# Fitting a helical minibinder to a transposase surface

How can a small protein cover greasy patches while also satisfying the charged and polar groups around them? Our site, on a transposase IS200-like domain-containing protein from Bacillales, mixes tyrosines and valines with arginine, lysine and glutamate across helices, strands and loops. All structures and binding effects here are model predictions, and experiments might show otherwise.

Target sequence: MARKPRGWHPKGFYHIIVRGNNRQNIFRDKNDVDEYFRVLSFVYGKFPFELYAYCVMTNHVHLLLRSPHFHLGKLMAPLNRRYSDYYRKRHGYVGQIFQNRYYSKEVTGTTGLLHVSSYIHRNPIETKQPMVESMEHYPHSSYRYYFYGEDSPYPFLQLQLLPSLLPRGWAQTSEEYARYCREKEE

Starting binder: MDLFEEALSSPGDFSSFMSFVRYYEREADEWIEARGGSEEAEEEFDEFMHELFDVAFDFFFNNQ

A model of the two together, with the target as the first chain:
């Protein structure tokens, strides 16, 4: 009887970072980001997963996700391959667009989930040259849905878990989670 | 050695996961530029940051 692969389990939450090779801009415009999410939707239809936070930068992407039924490789391999094929065709790129390995770390505990998700959502304002003046103005992260209290356009984006983890003294709402991320936790 | 060895041994010098990670994350441009801005230097810094994320998470949230 085969054992489940080590380093994945159904209840695990994972911080994933996928980077462009040589810091290249692998998300050059809105159409590239839209295609990434089209591929995510395609993968979801085959291998359902739960996404809790994301931030798409120009040369990398952060995801906080859970895969209750399938090993992470079942999700990540077709995601990266299909996006790579699109990118090379659209932009006339020759060669590998992603680094050979993506980063993956299990995130355990309420505090870990809140702090890693805050790290992900703060990326656009924490670069040396901030991309936006406010986190809610960045169009390519999940933060805006928490901040504005909007419904997700994606069936895989789950907006209820992170607010439910807020510590005592915080209401368990998406707007309170957005405030938690904005206030200096460090 | 250098920045990487210092960083990986020093999470206890920081008050939080984010302060630790952001401090070294902001060193990227200077470190890479000092090495001619090469593709190899960029990849090496990214691999360092992945190790830093592991060390940071384990130190601040996975006390064993």
């Amino acid at each position: 009887m085969a054992r489940k692969p080590r380093g994945w389990h159904p209840k695990g939450f994972y911080h994933i970072i996928v980077r462009g090779n040589n810091r290249q801009n692998i998300f050059r415009d809105k159409n590239d980001v839209d295609e990434y999410f089209r591929v995510l939707s395609f993968v979801y239809g085959k291998f359902p997963f739960e996404l809790y936070a994301y931030c798409v930068m120009t040369n990398h992407v952060h995801l906080l996700l859970r895969s209750p039924h399938f090993h992470l490789g079942k999700l990540m391999a077709p995601l990266n391959r299909r996006y790579s094929d699109y990118y090379r065709k659209r932009h006339g790129y020759v060669g590998q667009i992603f680094q050979n390995r993506y980063y993956s770390k299990e995130v355990t505990g309420t505090t870990g989930l809140l702090h890693v998700s805050s790290y992900i959502h703060r990326n656009p304002i924490e670069t040396k040259q901030p991309m936006v003046e406010s986190m809610e103005h960045y169009p390519h992260s999940s933060y805006r849905y928490y901040f504005y209290g909007e419904d997700s356009p994606y069936p895989f984006l789950q907006l209820q878990l992170l607010p439910s983890l807020l510590p005592r003294g915080w209401a368990q709402t998406s707007e309170e989670y957005a405030r938690y991320c904005r206030e200096k936790e460090e | 050695m250098d920045l990487f060895e210092e960083a990986l041994s020093s999470p206890g010098d920081f008050s939080s996961f984010m302060s630790f990670v952001r401090y070294y994350e902001r060193e990227a441009d200077e470190w890479i530029e000092a090495r001619g801005g090469s593709e190899e230097a960029e990849e090496e810094f990214d691999e360092f940051m992945h190790e830093l994320f592991d060390v940071a998470f384990d130190f601040f949230f996975n006390n064993q």

The 64-residue binder meets the target mainly through helices 2 and 3. Mutations are always in the binder, and each design is built on and compared with the best design so far.

## R22F+E25L+F57N+N62E

Q: R22 and E25 in helix 2 hydrogen-bond to target Y119, F57 in helix 3 covers target V107 and V116, and loop residue N62 bonds to target T108. What happens when all four change?

A: Computed binding goes down sharply, and the model cannot place the binder reliably. Lost hydrogen bonds and lost nonpolar cover are both plausible causes.

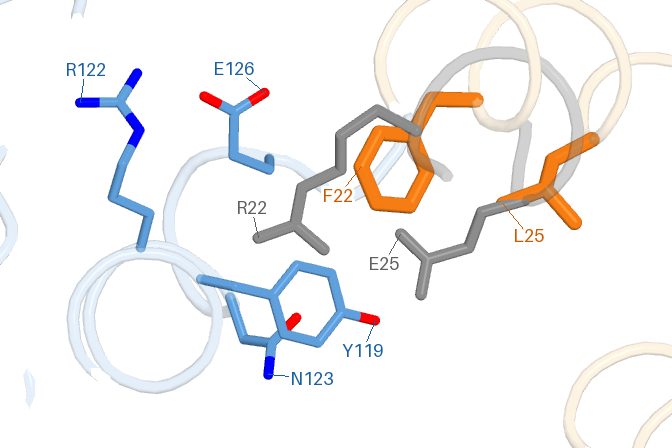
R22F+E25L near target Y119, N123 and E126, overlaid on the earlier pose, with old side chains gray, new ones orange and target residues blue. These views use one predicted model apiece and draw its polar contacts as dashes; only those that persist from model to model count as bonds in the text.

## R26F+E39P+E42D+D46L

Q: R26 in helix 2 pairs with target E126. In helix 3, E39 grazes target N22, E42 rests against target N22 and R23, and D46 engages target R19 and Q99. Can these be replaced?

A: The design underperforms badly in silico, with no dependable pose. Proline may disturb the helix and two salt-bridging groups are removed, but the effects are inseparable.

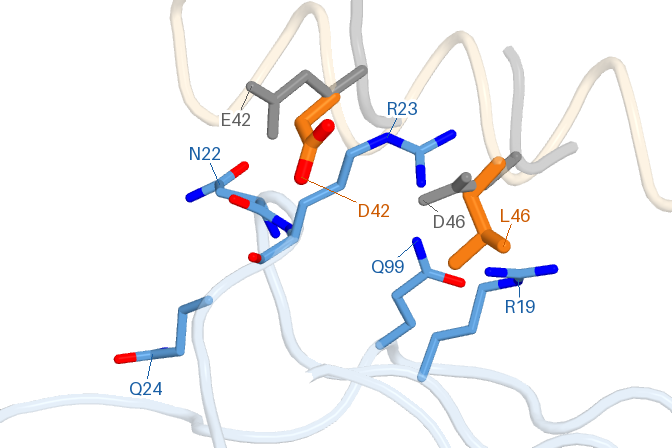
E42D+D46L near target R19, R23 and Q99, overlaid on the earlier pose.

## A28I

Q: A28 in helix 2 makes no lasting target contact. Does its size matter?

A: Isoleucine is predicted to be very damaging. It makes no lasting contact either, while binder R26 and N62 lose bonds and R22 gains some. The contacts leave this unexplained, though a branched side chain might strain the binder's fold.

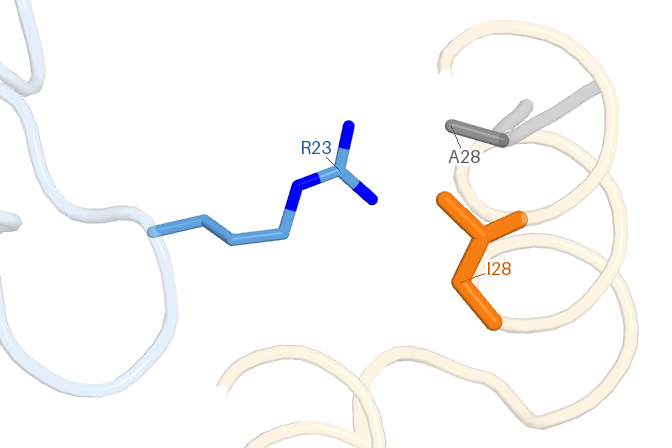
A28I, with target R23.

## D54S

Q: D54 in helix 3 hydrogen-bonds to target Y103. Can serine do the job?

A: This design scores far below the start, and its placement is uncertain. Serine probably lacks the reach or charge that suits this spot near target K105.

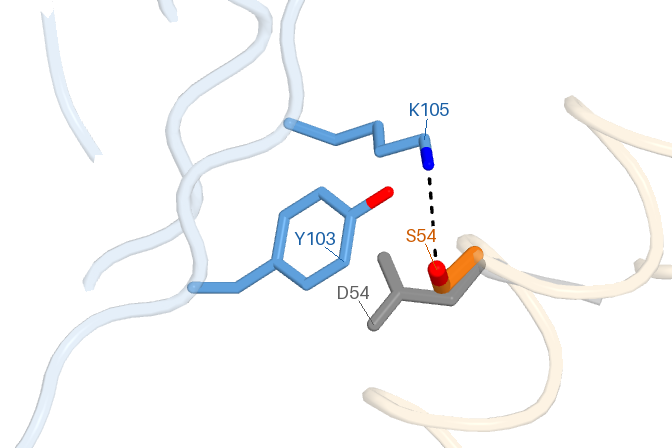
D54S beside target Y103 and K105.

## D46S

Q: D46 forms a salt bridge with target R19 and a hydrogen bond with target Q99. What does serine do here?

A: Computed binding goes up, making this the best design so far. S46 keeps the Q99 bond without the salt bridge. The contacts show no obvious gain; perhaps the carboxylate costs more to strip of water than its pairing repays.

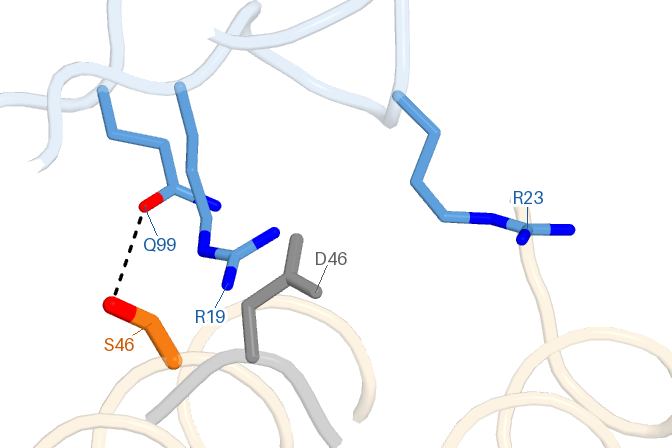
D46S among target R19, R23 and Q99.

## F17S+E25R+E51H+D54R

Q: F17 and E25 in helix 2 lie against target Y119. E51 in helix 3 brushes target R3, while D54 bonds to target R3 and Y103. How do these four mutations fare?

A: They score far below the best design so far, and no reliable pose emerges. Arginine at 54 could be repelled by target R3, though any of the four may contribute.

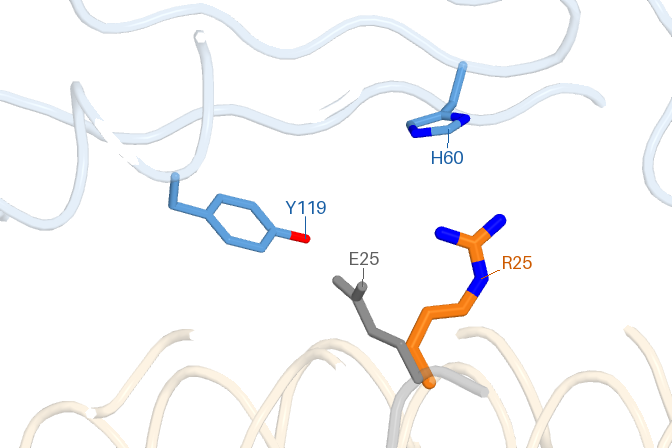
E25R near target H60 and Y119, overlaid on the earlier pose.

## S16A+S19L+I32R+F57L

Q: Loop residue S16 skims target E185, and S19 in helix 2 has no steady partner. I32, also in helix 2, touches target R23, and F57 covers target V107 and V116. What do these swaps bring?

A: The combination is predicted to be severely damaging, leaving the pose unresolved. One suspect is I32R, which puts a positive charge beside target R23.

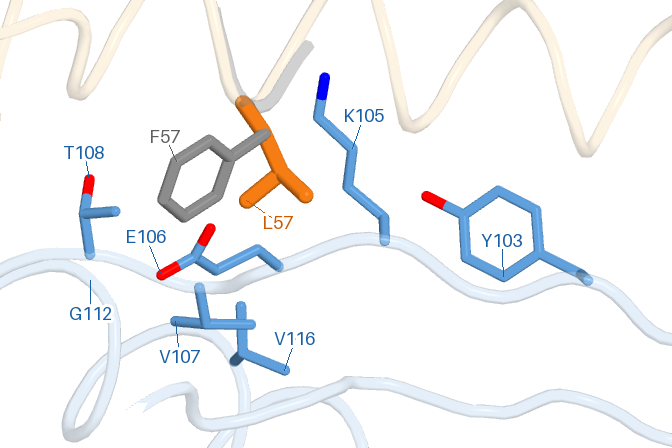
F57L near target K105, V107 and V116.

## F17S

Q: What if only F17, lying against target Y119, becomes serine?

A: Computed binding drops steeply. S17 still touches Y119, but the binder shifts, and its V21 and R22 lose contacts with that tyrosine. The large ring seems to help seat helix 2.

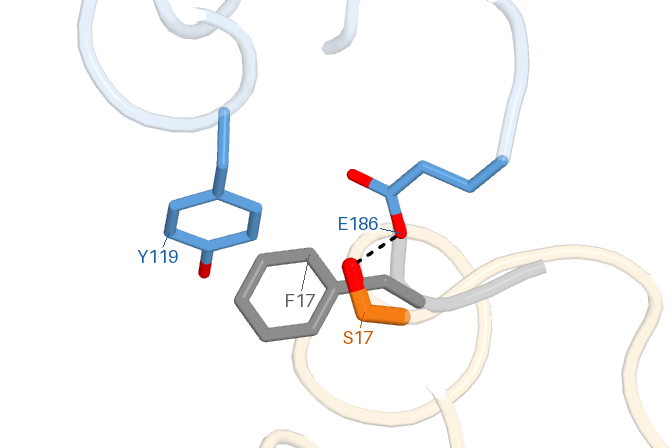
F17S near target Y119 and E186, with the old binder overlaid on the new pose.

## M18R+F57Y+D58E+F61L

Q: M18 in helix 2 touches target S118 and Y119. In helix 3, F57 covers target V107 and V116, D58 pairs with target K105, and F61 spans target T111, G112 and H115. Where does this set land?

A: It is predicted to be tolerated, scoring about level, and is not kept. R18 pairs with target E126 but nears positive R122, Y57 bonds to target H15, E58 retains the salt bridge, and L61 reaches only target G112. Gains and losses may cancel.

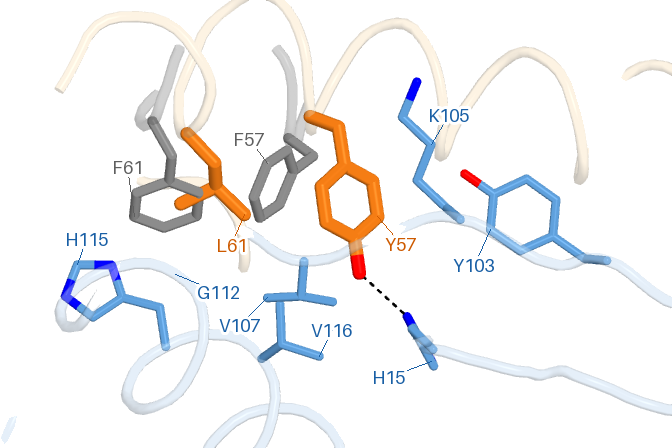
F57Y+F61L near target H15, V107, G112 and H115.

## F57H

Q: F57 sits between target K105, V107 and V116. How does histidine compare?

A: It outperforms phenylalanine in silico and is carried forward. H57 hydrogen-bonds to target H15 and stays against K105, while binder F61 now reaches target V116. A compact polar ring appears to suit the strand side of this patch.

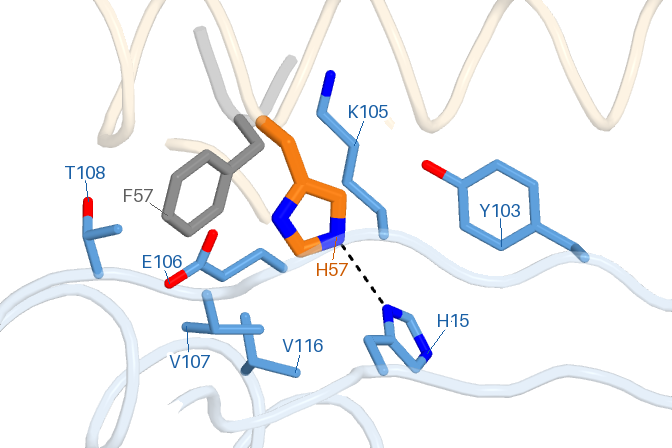
F57H near target H15, K105 and V116.

## M18R

Q: M18 now touches target S118, Y119 and R122. What does arginine do by itself?

A: Computed binding falls heavily. The binder moves, leaving R18 only grazing target N59 and H60. Repulsion from target R122 is possible, but arginine was tolerated in the earlier combination, so context seems to matter.

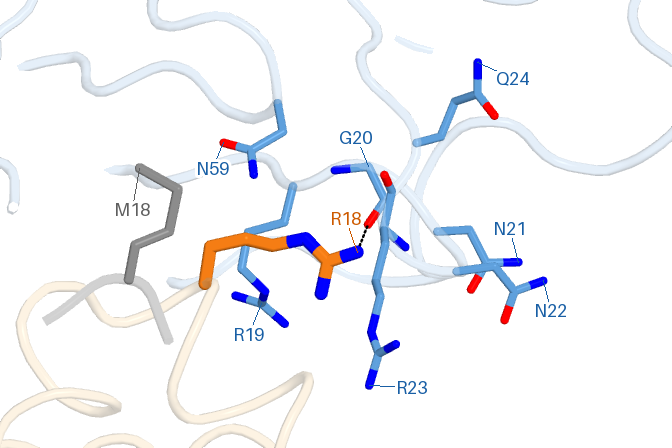
M18R near target R19, N22 and N59, with the old binder overlaid on the new pose.

## N62E

Q: N62 hydrogen-bonds to target T108 and the backbone of target E106. What changes with glutamate?

A: The design scores about the same and is not kept. E62 loses those bonds, but binder F61 gains a backbone hydrogen bond with T108, which may compensate.

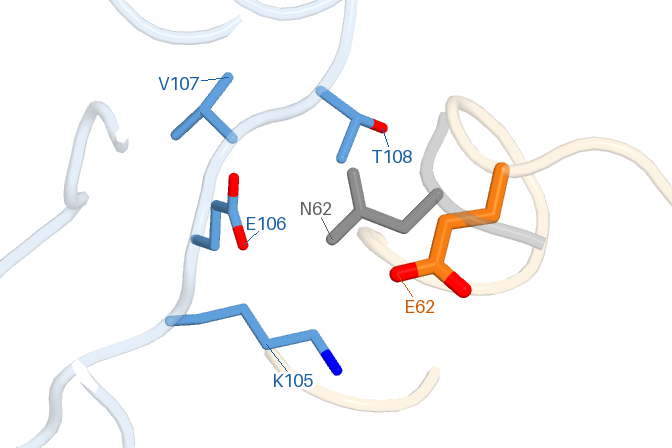
N62E beside target K105, E106 and T108.

## R26K+F45E+F53Y+D54Y

Q: R26 bonds to target E126. In helix 3, F45 leans on target R23, F53 nestles among target H15, I17, Y103 and Y119, and D54 bonds to Y103. What is the effect of replacing them?

A: The design underperforms by a wide margin in silico and has no trustworthy pose. Losing D54 fits the earlier serine result, though it is not isolated here.

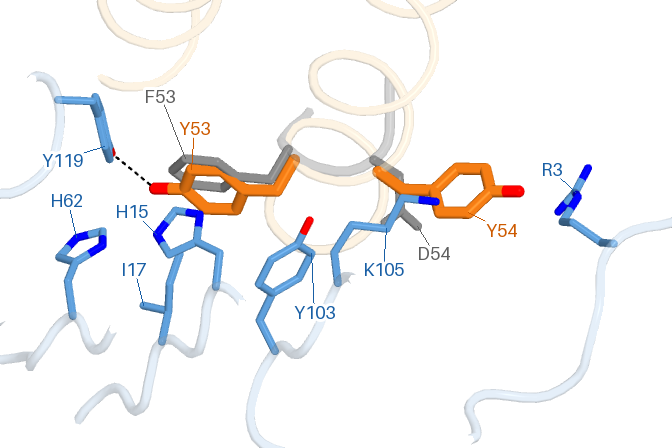
F53Y+D54Y near target H15, I17, Y103 and Y119.

## E25M+S46H+E51W+F61W

Q: E25 bonds to target Y119, S46 bonds to target Q99, E51 has no steady partner, and F61 covers target G112 and H115. How are these bulkier residues received?

A: Computed binding goes far down, with no settled placement. Methionine cannot replace the glutamate's hydrogen bond, and the larger rings may crowd the interface.

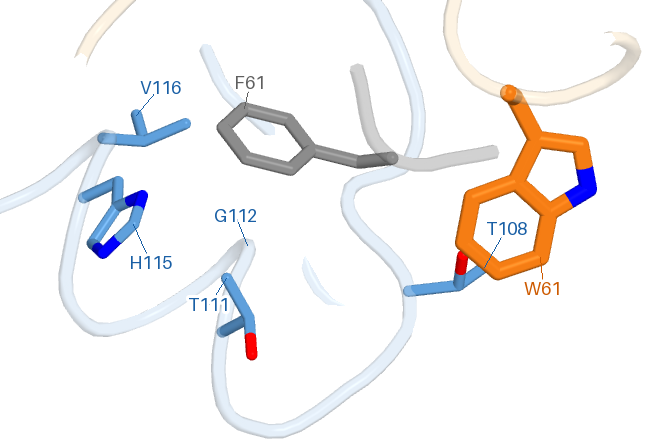
F61W near target T111, G112 and H115, overlaid on the earlier pose.

## E25M+I32R+F45L+E47Q

Q: E25 bonds to target Y119, I32 and F45 both touch target R23, and E47 in helix 3 has no lasting contact. What follows from this set?

A: It is predicted to be highly damaging, and the pose is again uncertain. E25M and I32R each recur from earlier losing designs, but neither is tested alone.

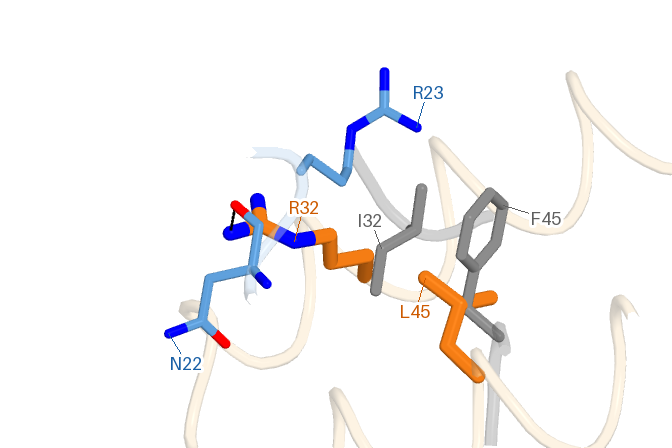
I32R+F45L beside target N22 and R23.

## F53M

Q: F53 fills the space among target H15, I17, Y103 and Y119. Does it need a ring?

A: Methionine is predicted to be tolerated, with no real change, so F53 stays. M53 touches the same residues, suggesting that nonpolar bulk matters more than aromaticity.

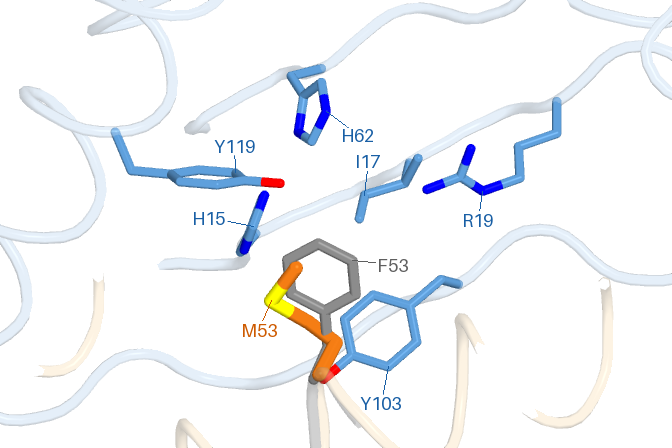
F53M among target H15, I17, Y103 and Y119.

## E42A

Q: E42 touches target N22 and forms a salt bridge with target R23. What happens with alanine?

A: The design scores below the best so far. The bridge disappears, the binder shifts, and its F17 leaves target V116 and Y119. This charge pair may hold the wider interface in register.

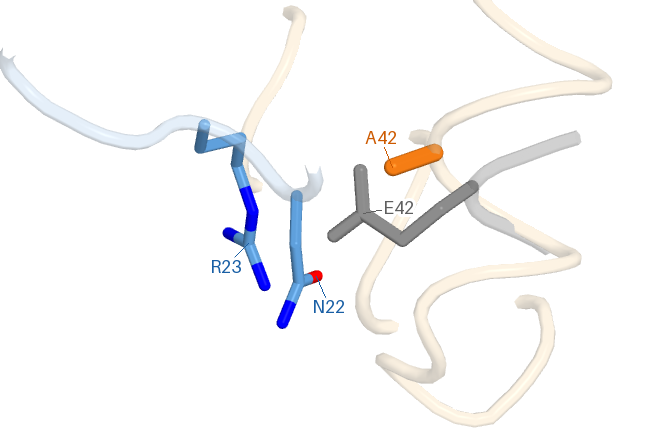
E42A beside target N22 and R23.

## M18R+F45Y+S46Q+N62E

Q: M18 lies against target Y119 and R122, F45 touches target R23, S46 bonds to target Q99, and N62 bonds to target T108. How do these mutations combine?

A: Together they are predicted to be advantageous, and all are kept. R18 forms salt bridges with target E126 and E185, perhaps offsetting nearby R122, although binder R26 loses its bridge to E126. Y45 stays on target R23, Q46 both bonds to and rests against target Q99, and E62 only brushes target T108. No single mutation can take the credit.

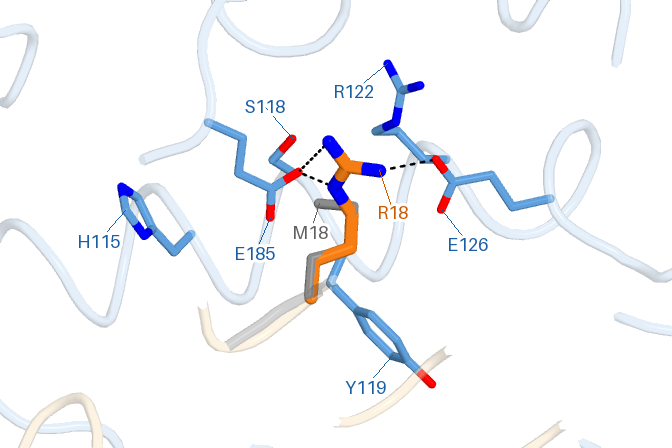
M18R near target Y119, R122, E126 and E185.

## What this target wants

The overall best design carries M18R+F45Y+D46Q+F57H+N62E relative to the start. It scores far above that start in silico, with a confidently predicted interface.

Final binder: MDLFEEALSSPGDFSSFRSFVRYYEREADEWIEARGGSEEAEEEYQEFMHELFDVAHDFFFENQ

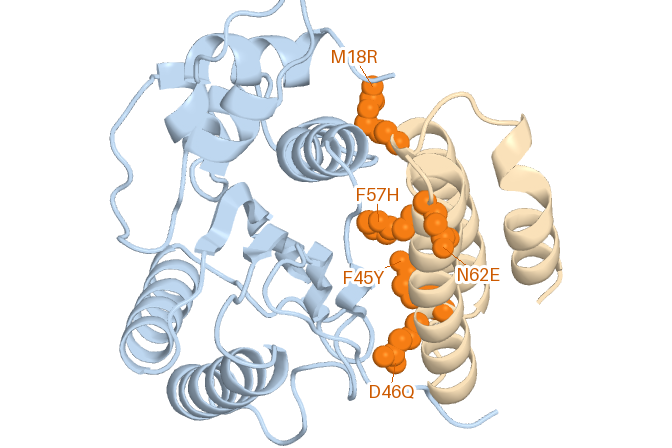
The final complex, with the target pale blue, the binder pale orange and side chains that differ from the start as orange spheres.

On binder helix 2, the predictions favor a large nonpolar side chain at 17 against target V116 and Y119. V21, R22 and E25 also surround that tyrosine, though their individual importance is untested. Arginine at 18 can reach target acids, but is favorable only in combination.

On helix 3, they favor glutamate at 42 for target R23, a neutral hydrogen-bonding residue at 46 for target Q99, phenylalanine or methionine at 53, aspartate at 54 for target Y103, and histidine at 57 for target H15. D58 pairs with target K105 and F61 covers the target helix around G112, while loop position 62 accepts asparagine or glutamate.

The predictions argue against trimming F17, E42 or D54, against isoleucine at 28, and against introducing arginine at 18 alone.